Scientist: The site on methylglyoxal synthase from Bacillota is mostly helical, with hydrophobic side chains among hydroxyls and charges. How does a binder cover the greasy parts while satisfying the polar ones?

The target is: MNIGLTAHNSKKTLLESFCIAYKGIFKKHTLIATNATANHIAKATGMKVTSLLPGQMGGSKQMQNMIANNDIDLVIFFHSADLEQDAESMNLAEISRLCDMYNIPLATNIATAESLVLCLDRGDMEWRDYK

The starting 66-residue minibinder is: QLDRLDASGATSDDVRRLKRSVRRILISDALLEQYAASNGLDPEDAATQLNEILQILDRAEARAAQ

Predicted complex (target, then binder):
């Protein structure tokens, strides 16, 4: 399955640490992230991560376009209350709207992310591709 | 084969190294302030995040041992 990984600046270390903690699950799937996030996860874990453009060069928009094309099966987005609303920042409202539209599981906090990756590892998300 | 070997070894060492690093930060006011500034957090929120990281690592290790 294709997993989109993104975080606001104050949550990027939390996201990386989560990927380290659950590397045994993540290594079974295709990981997609903006350039800096992808490089940090790959360096820390040895996993292959599909790198998008840097966030300031349109990487956030690339991620949103993949979600809008139904190319992502699970989104993990650790957002901050100090959300910046510029073109280089991932927008929670837009990500949530797209995930609702395509019925994509979305985790915005650790508890939900942990629950969803465990569901993924059990095969409980195969229903996503049934049409 | 190399990807499988790297993943196995790197995962165990990465978890141990991360736990050690987090503990060092939590016991040092100077390191906690540096971590907080680097992550756009105040020190109290930074300490909360670091403790959450330790809990995630512990839970993930326990699940992997089942």
């Amino acid at each position: 399955m294709n997993i989109g990984l993104t975080a606001h600046n104050s949550k990027k270390t939390l996201l990386e640490s989560f990927c380290i903690a659950y590397k045994g699950i993540f290594k079974k799937h295709t990981l997609i992230a903006t350039n800096a996030t992808a490089n940090h996860i790959a360096k820390a874990t040895g996993m292959k991560v599909t790198s998008l453009l840097p966030g300031q060069m349109g990487g956030s928009k690339q991620m949103q376009n993949m979600i809008a094309n139904n190319d992502i099966d699970l989104v993990i987005f650790f957002h901050s209350a100090d959300l910046e609303q510029d073109a280089e920042s991932m927008n929670l409202a837009e990500i949530s709207r797209l995930c609702d539209m395509y019925n994509i599981p979305l985790a915005t906090n650790i508890a939900t992310a942990e629950s969803l990756v465990l569901c993924l590892d059990r095969g409980d998300m195969e229903w996503r591709d049934y049409k | 084969q190399l990807d499988r070997l790297d993943a196995s070894g790197a995962t165990s060492d990465d978890v141990r190294r991360l736990k050690r690093s987090v503990r060092r930060i939590l016991i040092s006011d100077a390191l906690l302030e540096q971590y907080a500034a680097s992550n756009g957090l105040d020190p109290e929120d930074a300490a909360t995040q670091l403790n959450e990281i330790l809990q995630i690592l512990d839970r993930a290790e326990a699940r992997a041992a089942q």

Colleague: The structures and binding outcomes here all come from computation, not measurement. Each mutant changes the binder and is compared with the reference, the best design so far.

Scientist: Does L18H with Q49F weaken binding?

Colleague: Yes, it is predicted to, so the reference stays. L18 in helix 1 rests against target S17 and I20, while Q49 in helix 3 touches target L14 and hydrogen-bonds to the S10 backbone. Histidine is more polar than leucine, and phenylalanine cannot make that bond. Either could hurt, but the mutant has no reliable pose.

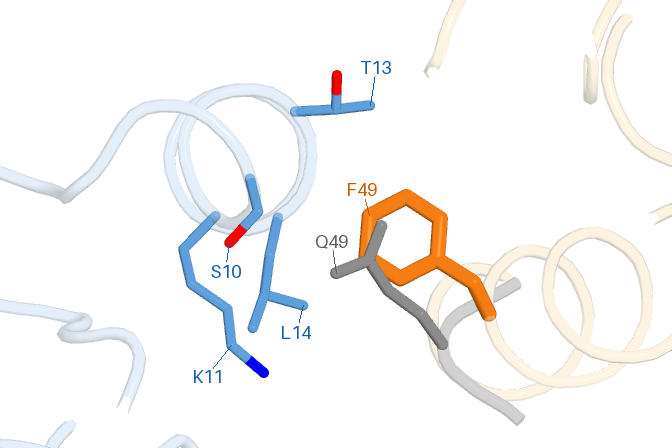
Q49F near target S10, K11, T13 and L14, with the old side chain gray, the new one orange and target residues blue. Dashes in these pictures mark polar contacts in a single prediction; some don't hold up in repeat predictions, and the text doesn't count them.

Scientist: Should I prioritize D14E, V15M, Q49I and R63N when choosing which binders to make?

Colleague: No, deprioritize that mutant; predicted binding falls. D14 and V15 in helix 1 only graze target I20. R63 in helix 3 hydrogen-bonds to target Y22, touches L118 and forms a salt bridge with E114. The new geometry is uncertain, but asparagine lacks arginine's reach and charge, and isoleucine lacks glutamine's hydrogen-bonding amide.

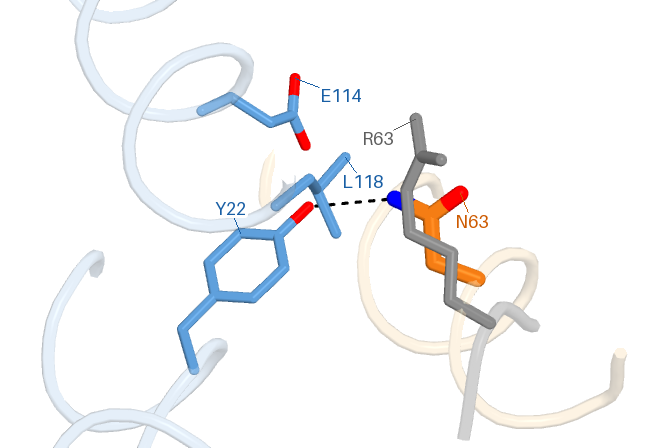
R63N with target Y22, E114 and L118.

Scientist: I'm tempted to drop L18F with L57H from the panel. Would I miss a better binder?

Colleague: No, drop it; modelled binding declines. L57 in helix 3 sits against target A21, and binder L18 against target S17 and I20. Rigid rings may fit these spots less well than leucines, though there is no dependable structure to check.

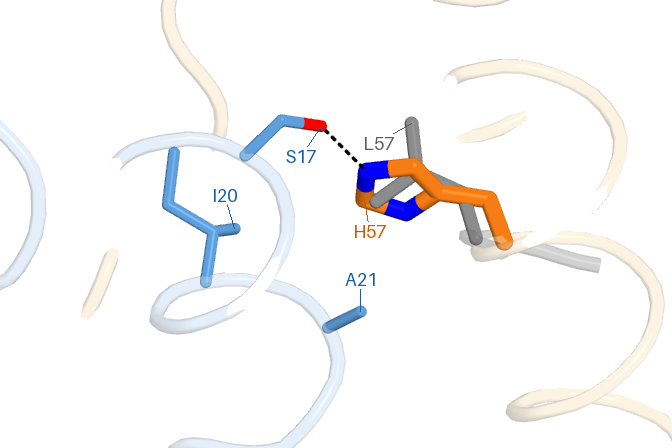
L57H with target S17, I20 and A21.

Scientist: Is the S8Y, Q49F, I53V, R59D mutant likely to gain or lose affinity?

Colleague: It is predicted to lose a great deal, and its placement is unclear. Loop residue S8 has no steady contact. In helix 3, I53 covers target L14 and S17, and R59 pairs with target E114. Aspartate could repel that glutamate, valine offers less packing surface, and Q49F again removes a hydrogen-bond donor.

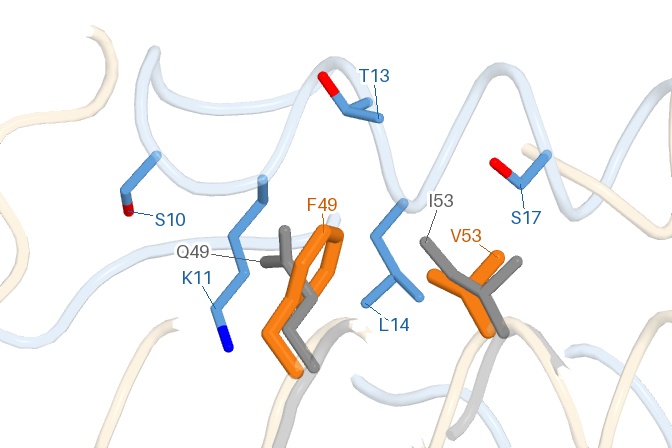
Q49F and I53V laid onto the reference pose, with target S10, K11, T13, L14 and S17.

Scientist: Do L18F, L41I and R59K push affinity up or down?

Colleague: Sharply down, in the prediction. Binder L18 meets target S17 and I20, loop residue L41 meets target S10, and R59 meets target E114. The changes preserve hydrophobicity or charge, so shape may matter, but without a trustworthy pose I cannot say where.

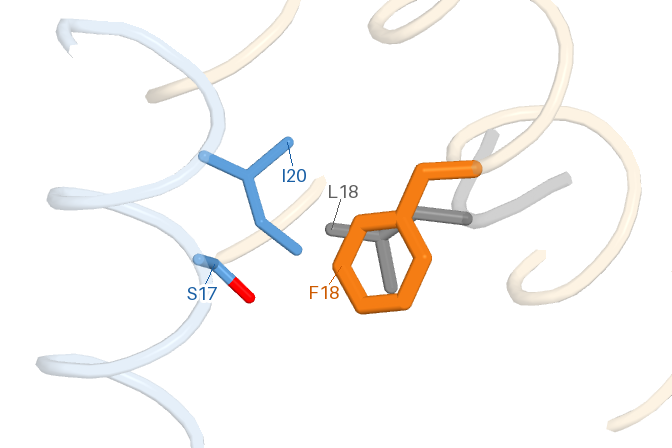
L18F with target S17 and I20.

Scientist: Do D14E, E52Q and R63Y weaken binding?

Colleague: No, they strengthen predicted binding, and this mutant becomes the reference. The longer E14 reaches target K23 for a salt bridge. Y63 gives up arginine's bonds to target Y22 and E114, instead lying against I25, L118 and D121 and hydrogen-bonding to D121. A ring tipped with a hydroxyl plausibly suits that mixed patch. In helix 3, E52 leaned on target I110, which Q52 only brushes. No single change can claim the gain.

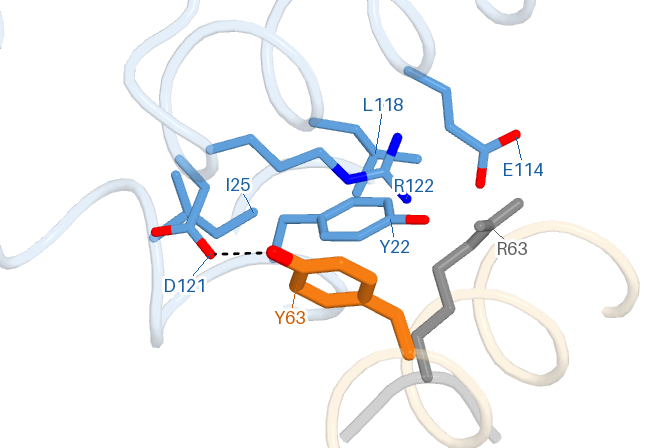
R63Y with target Y22, I25, E114, L118 and D121.

Scientist: Should I prioritize L5E, T11N and Y63R?

Colleague: No; computed binding falls. Loop position 5 has no steady contact either way, and position 11 in helix 1 still only skims the target. Arginine recovers its bonds to target Y22 and E114 but loses I25 and D121, suggesting that tyrosine's contacts are worth more.

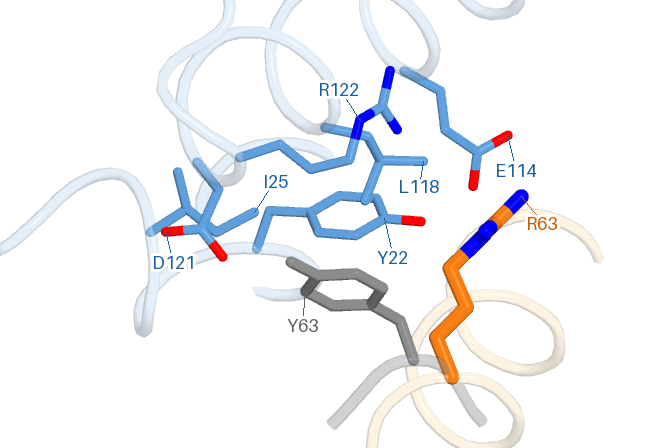
Y63R with target Y22, I25, E114, L118 and D121.

Scientist: Would dropping the L5E, T11N, V22T, T48V mutant mean missing a better binder?

Colleague: Yes, keep it; it is predicted to bind better and becomes the reference. N11 now rests on target K23, which T11 hardly reached. Binder positions 5, 22 in helix 1 and 48 in helix 3 make no steady contact before or after. L5E and T11N also appeared in the previous mutant, which casts further suspicion on Y63R without isolating it.

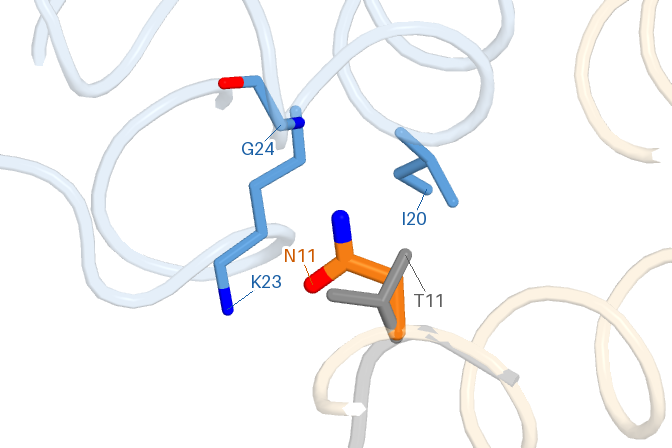
T11N with target I20, K23 and G24.

Scientist: Assess whether R59Y with A60V is likely to gain or lose affinity.

Colleague: A large loss is expected, with no clear binding geometry. Tyrosine cannot replace the salt bridge from R59 to target E114. A60 in helix 3 nestles against target A21 and Y22, where a branched valine may be too bulky.

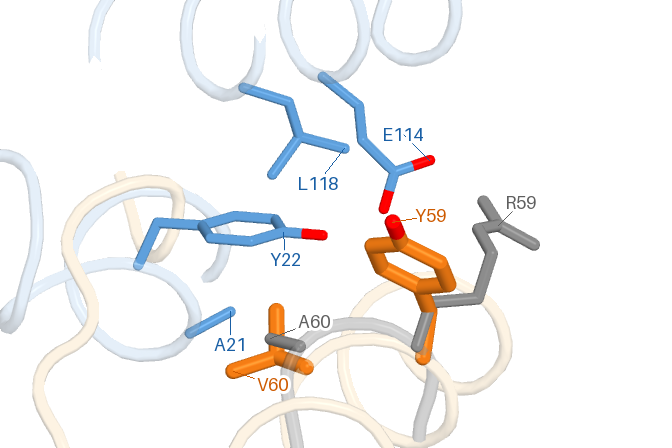
R59Y and A60V laid onto the reference pose, with target A21, Y22, E114 and L118.

Scientist: What is your opinion on D3N with R24E: affinity up or down?

Colleague: Far up, by the prediction, and both changes enter the reference. Neither loop position 3 nor position 24 in helix 1 steadily touches the target, before or after, so the contacts don't explain it. Removing one negative charge and reversing a positive one might affect the binder's own fold or long-range electrostatics, but that is conjecture.

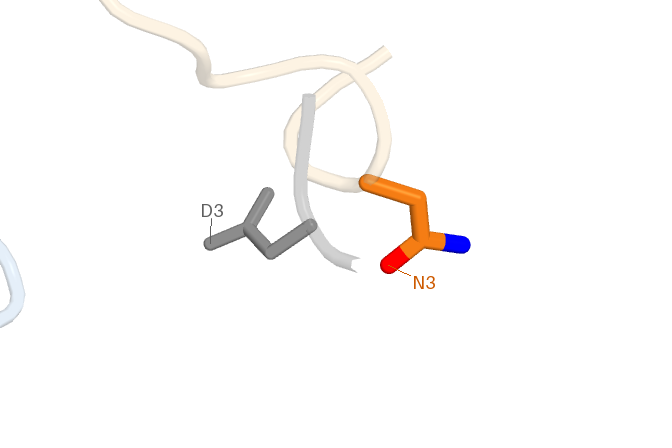
D3N with the old binder laid onto the new pose and no target residue close enough to draw.

Scientist: Do L41D, I53L, I56M and Y63A weaken binding?

Colleague: Yes, severely in the model, which cannot place the mutant with confidence. In the reference, I56 in helix 3 lies against target F18, Y22 and I110, and I53 against target S17. Methionine and leucine would reshape that packing, aspartate puts a charge where leucine met target S10, and alanine removes the Y63 ring. Any could contribute.

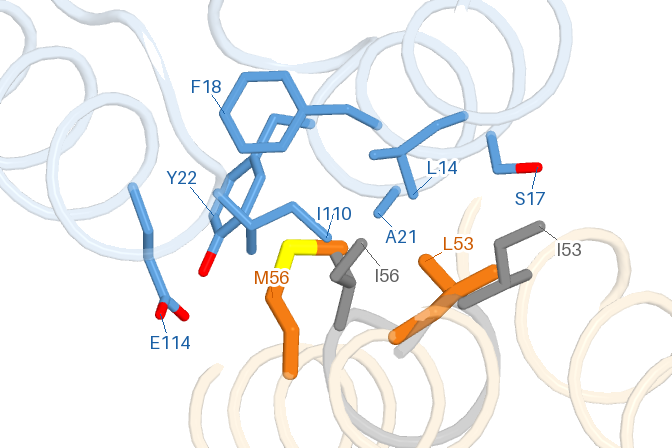
I56M and I53L with target L14, S17, F18, Y22 and I110.

Scientist: Does the E5N, I53S, A60W mutant deserve priority?

Colleague: No; predicted binding falls steeply, and the pose is unresolved. E5 only grazes target K23 and K27. More plausibly, serine sacrifices the packing of I53 against target S17, or tryptophan overfills alanine's place beside target A21 and Y22.

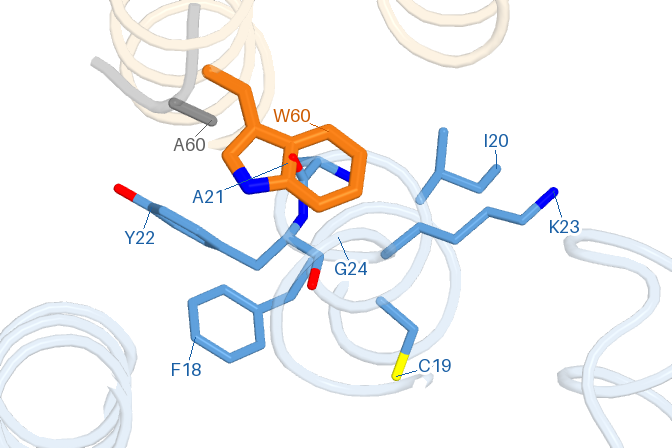
A60W laid onto the reference pose, with target F18 through G24.

Scientist: I'm tempted to drop G40Y, I53F and A60S. Would I be missing anything better?

Colleague: No, drop them; computed binding declines greatly. Loop residue G40 just brushed target S10, whereas Y40 reaches target D82. F53 adds target L14 and I110 to its S17 contact, and S60 hydrogen-bonds to the target A21 backbone. But the binder shifts, perhaps to accommodate the rings. Its E14 trades the salt bridge with target K23 for contact with I20, and its helix 2 residues Y35 and N39 both lose target T13. New local contacts can come at a cost elsewhere.

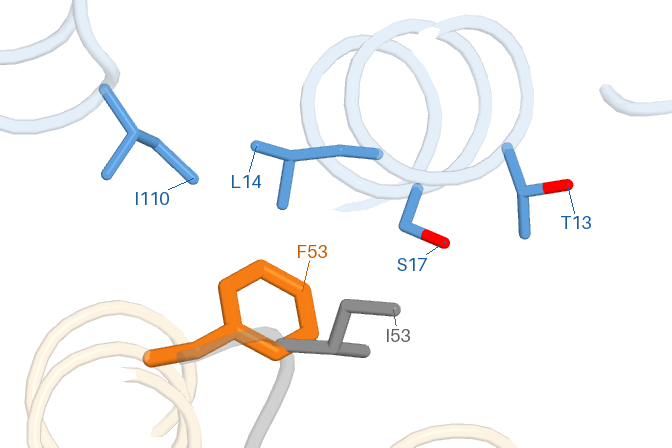
I53F with target T13, L14, S17 and I110.

Scientist: Is E5Q with A60S likely to gain or lose affinity?

Colleague: Likely neither; predicted affinity holds, and the reference stays. S60 keeps alanine's contacts with target A21 and Y22 and adds the backbone hydrogen bond, while Y63 loses its packing against target D121 and Q5 has no steady contact. Serine seems tolerated, which points to G40Y or I53F in the previous loss.

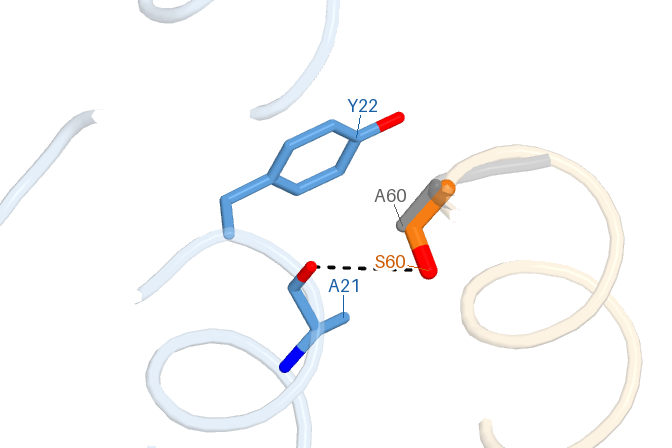
A60S with target A21 and Y22.

Scientist: Which way do E5D, E14N and Y35F push affinity?

Colleague: Neither direction, it seems from the model, so none is kept. N14 replaces the salt bridge to target K23 with a hydrogen bond to the target A44 backbone, perhaps an even trade. F35 still rests on target T13, suggesting that tyrosine's hydroxyl is dispensable. D5 makes no lasting contact.

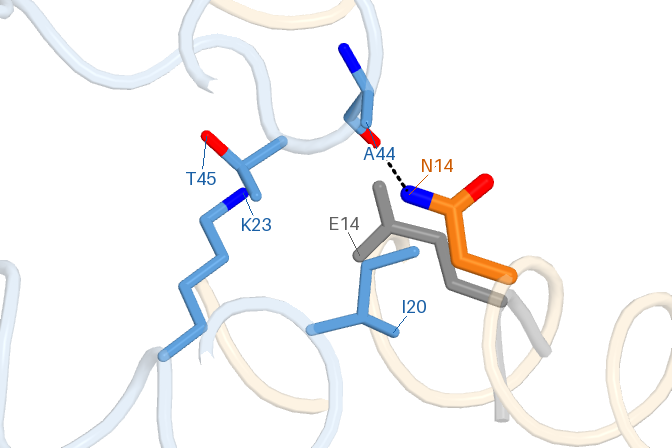
E14N with target I20, K23, A44 and T45.

Scientist: Does E5D with L41V weaken binding?

Colleague: Yes, in the prediction it does. The shorter V41 scarcely reaches target S10, which leucine packed against, and D5 loses glancing contacts with target K23 and K27. Since the previous mutant carried E5D without a net loss, the shortened side chain at 41 is the likelier cause.

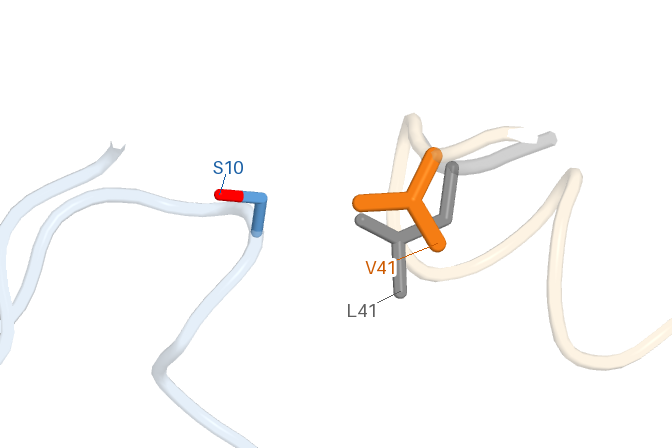
L41V with target S10.

Scientist: Should I prioritize N11E, L57I and Y63V?

Colleague: No, deprioritize them; expected binding falls. E11 loses hold of target K23, I57 only skims target A21, and V63 keeps target L118 but loses I25 and D121. Binder Q52 gains packing against target I110, apparently too little to compensate.

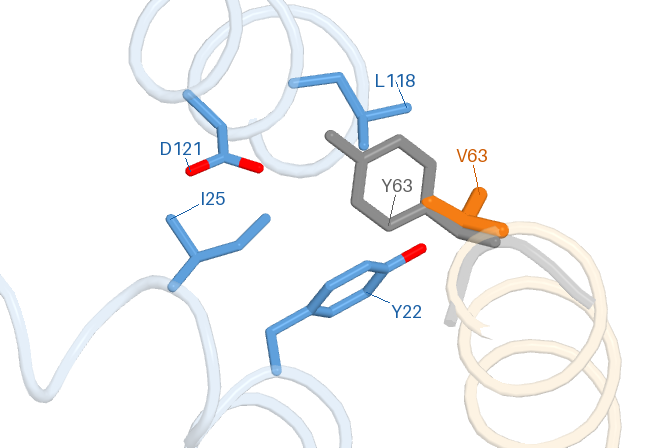
Y63V with target Y22, I25, L118 and D121.

Scientist: Which design is best overall?

Colleague: The reference carrying D3N, L5E, T11N, D14E, V22T, R24E, T48V, E52Q and R63Y. It is predicted to bind far better than the start, with a confidently modelled interface.

Its sequence is: QLNREDASGANSDEVRRLKRSTREILISDALLEQYAASNGLDPEDAAVQLNQILQILDRAEAYAAQ

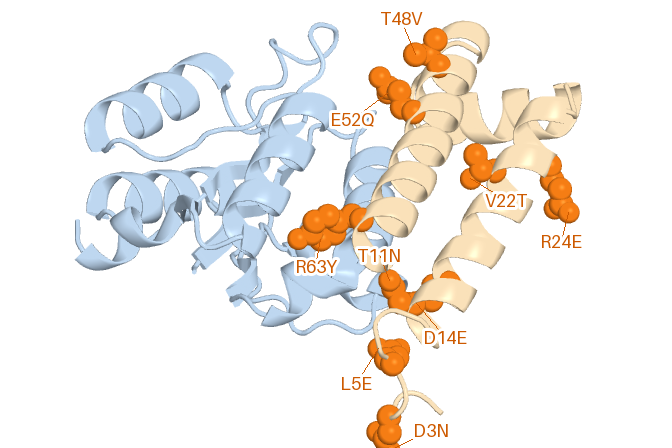
The final complex, with the target pale blue, the binder pale orange and side chains that differ from the start as orange spheres.

Scientist: So what does this target want from a binder?

Colleague: The predictions favor an interface carried mainly by helix 3. Aliphatic I53, I56 and L57 cover target S17, F18, A21, Y22 and I110, beside a small alanine or serine at binder position 60. Polar partners accompany them: Q49 for the target S10 backbone, R59 for target E114, and Y63 for target D121, its ring covering I25 and L118.

Elsewhere, they favor leucines at binder positions 18 and 41, an aromatic ring at 35 with N39 against target T13, and polar side chains at 11 and 14 near target K23. N3 and E24 are worth keeping together, although their benefit is unexplained.

They disfavor mutants with bulk at 60, hydrophobic replacements at 49, shorter side chains at 41 or 63, or substitutes for L18, I53, L57 and R59. Because the changes came in groups, each preference is an inference.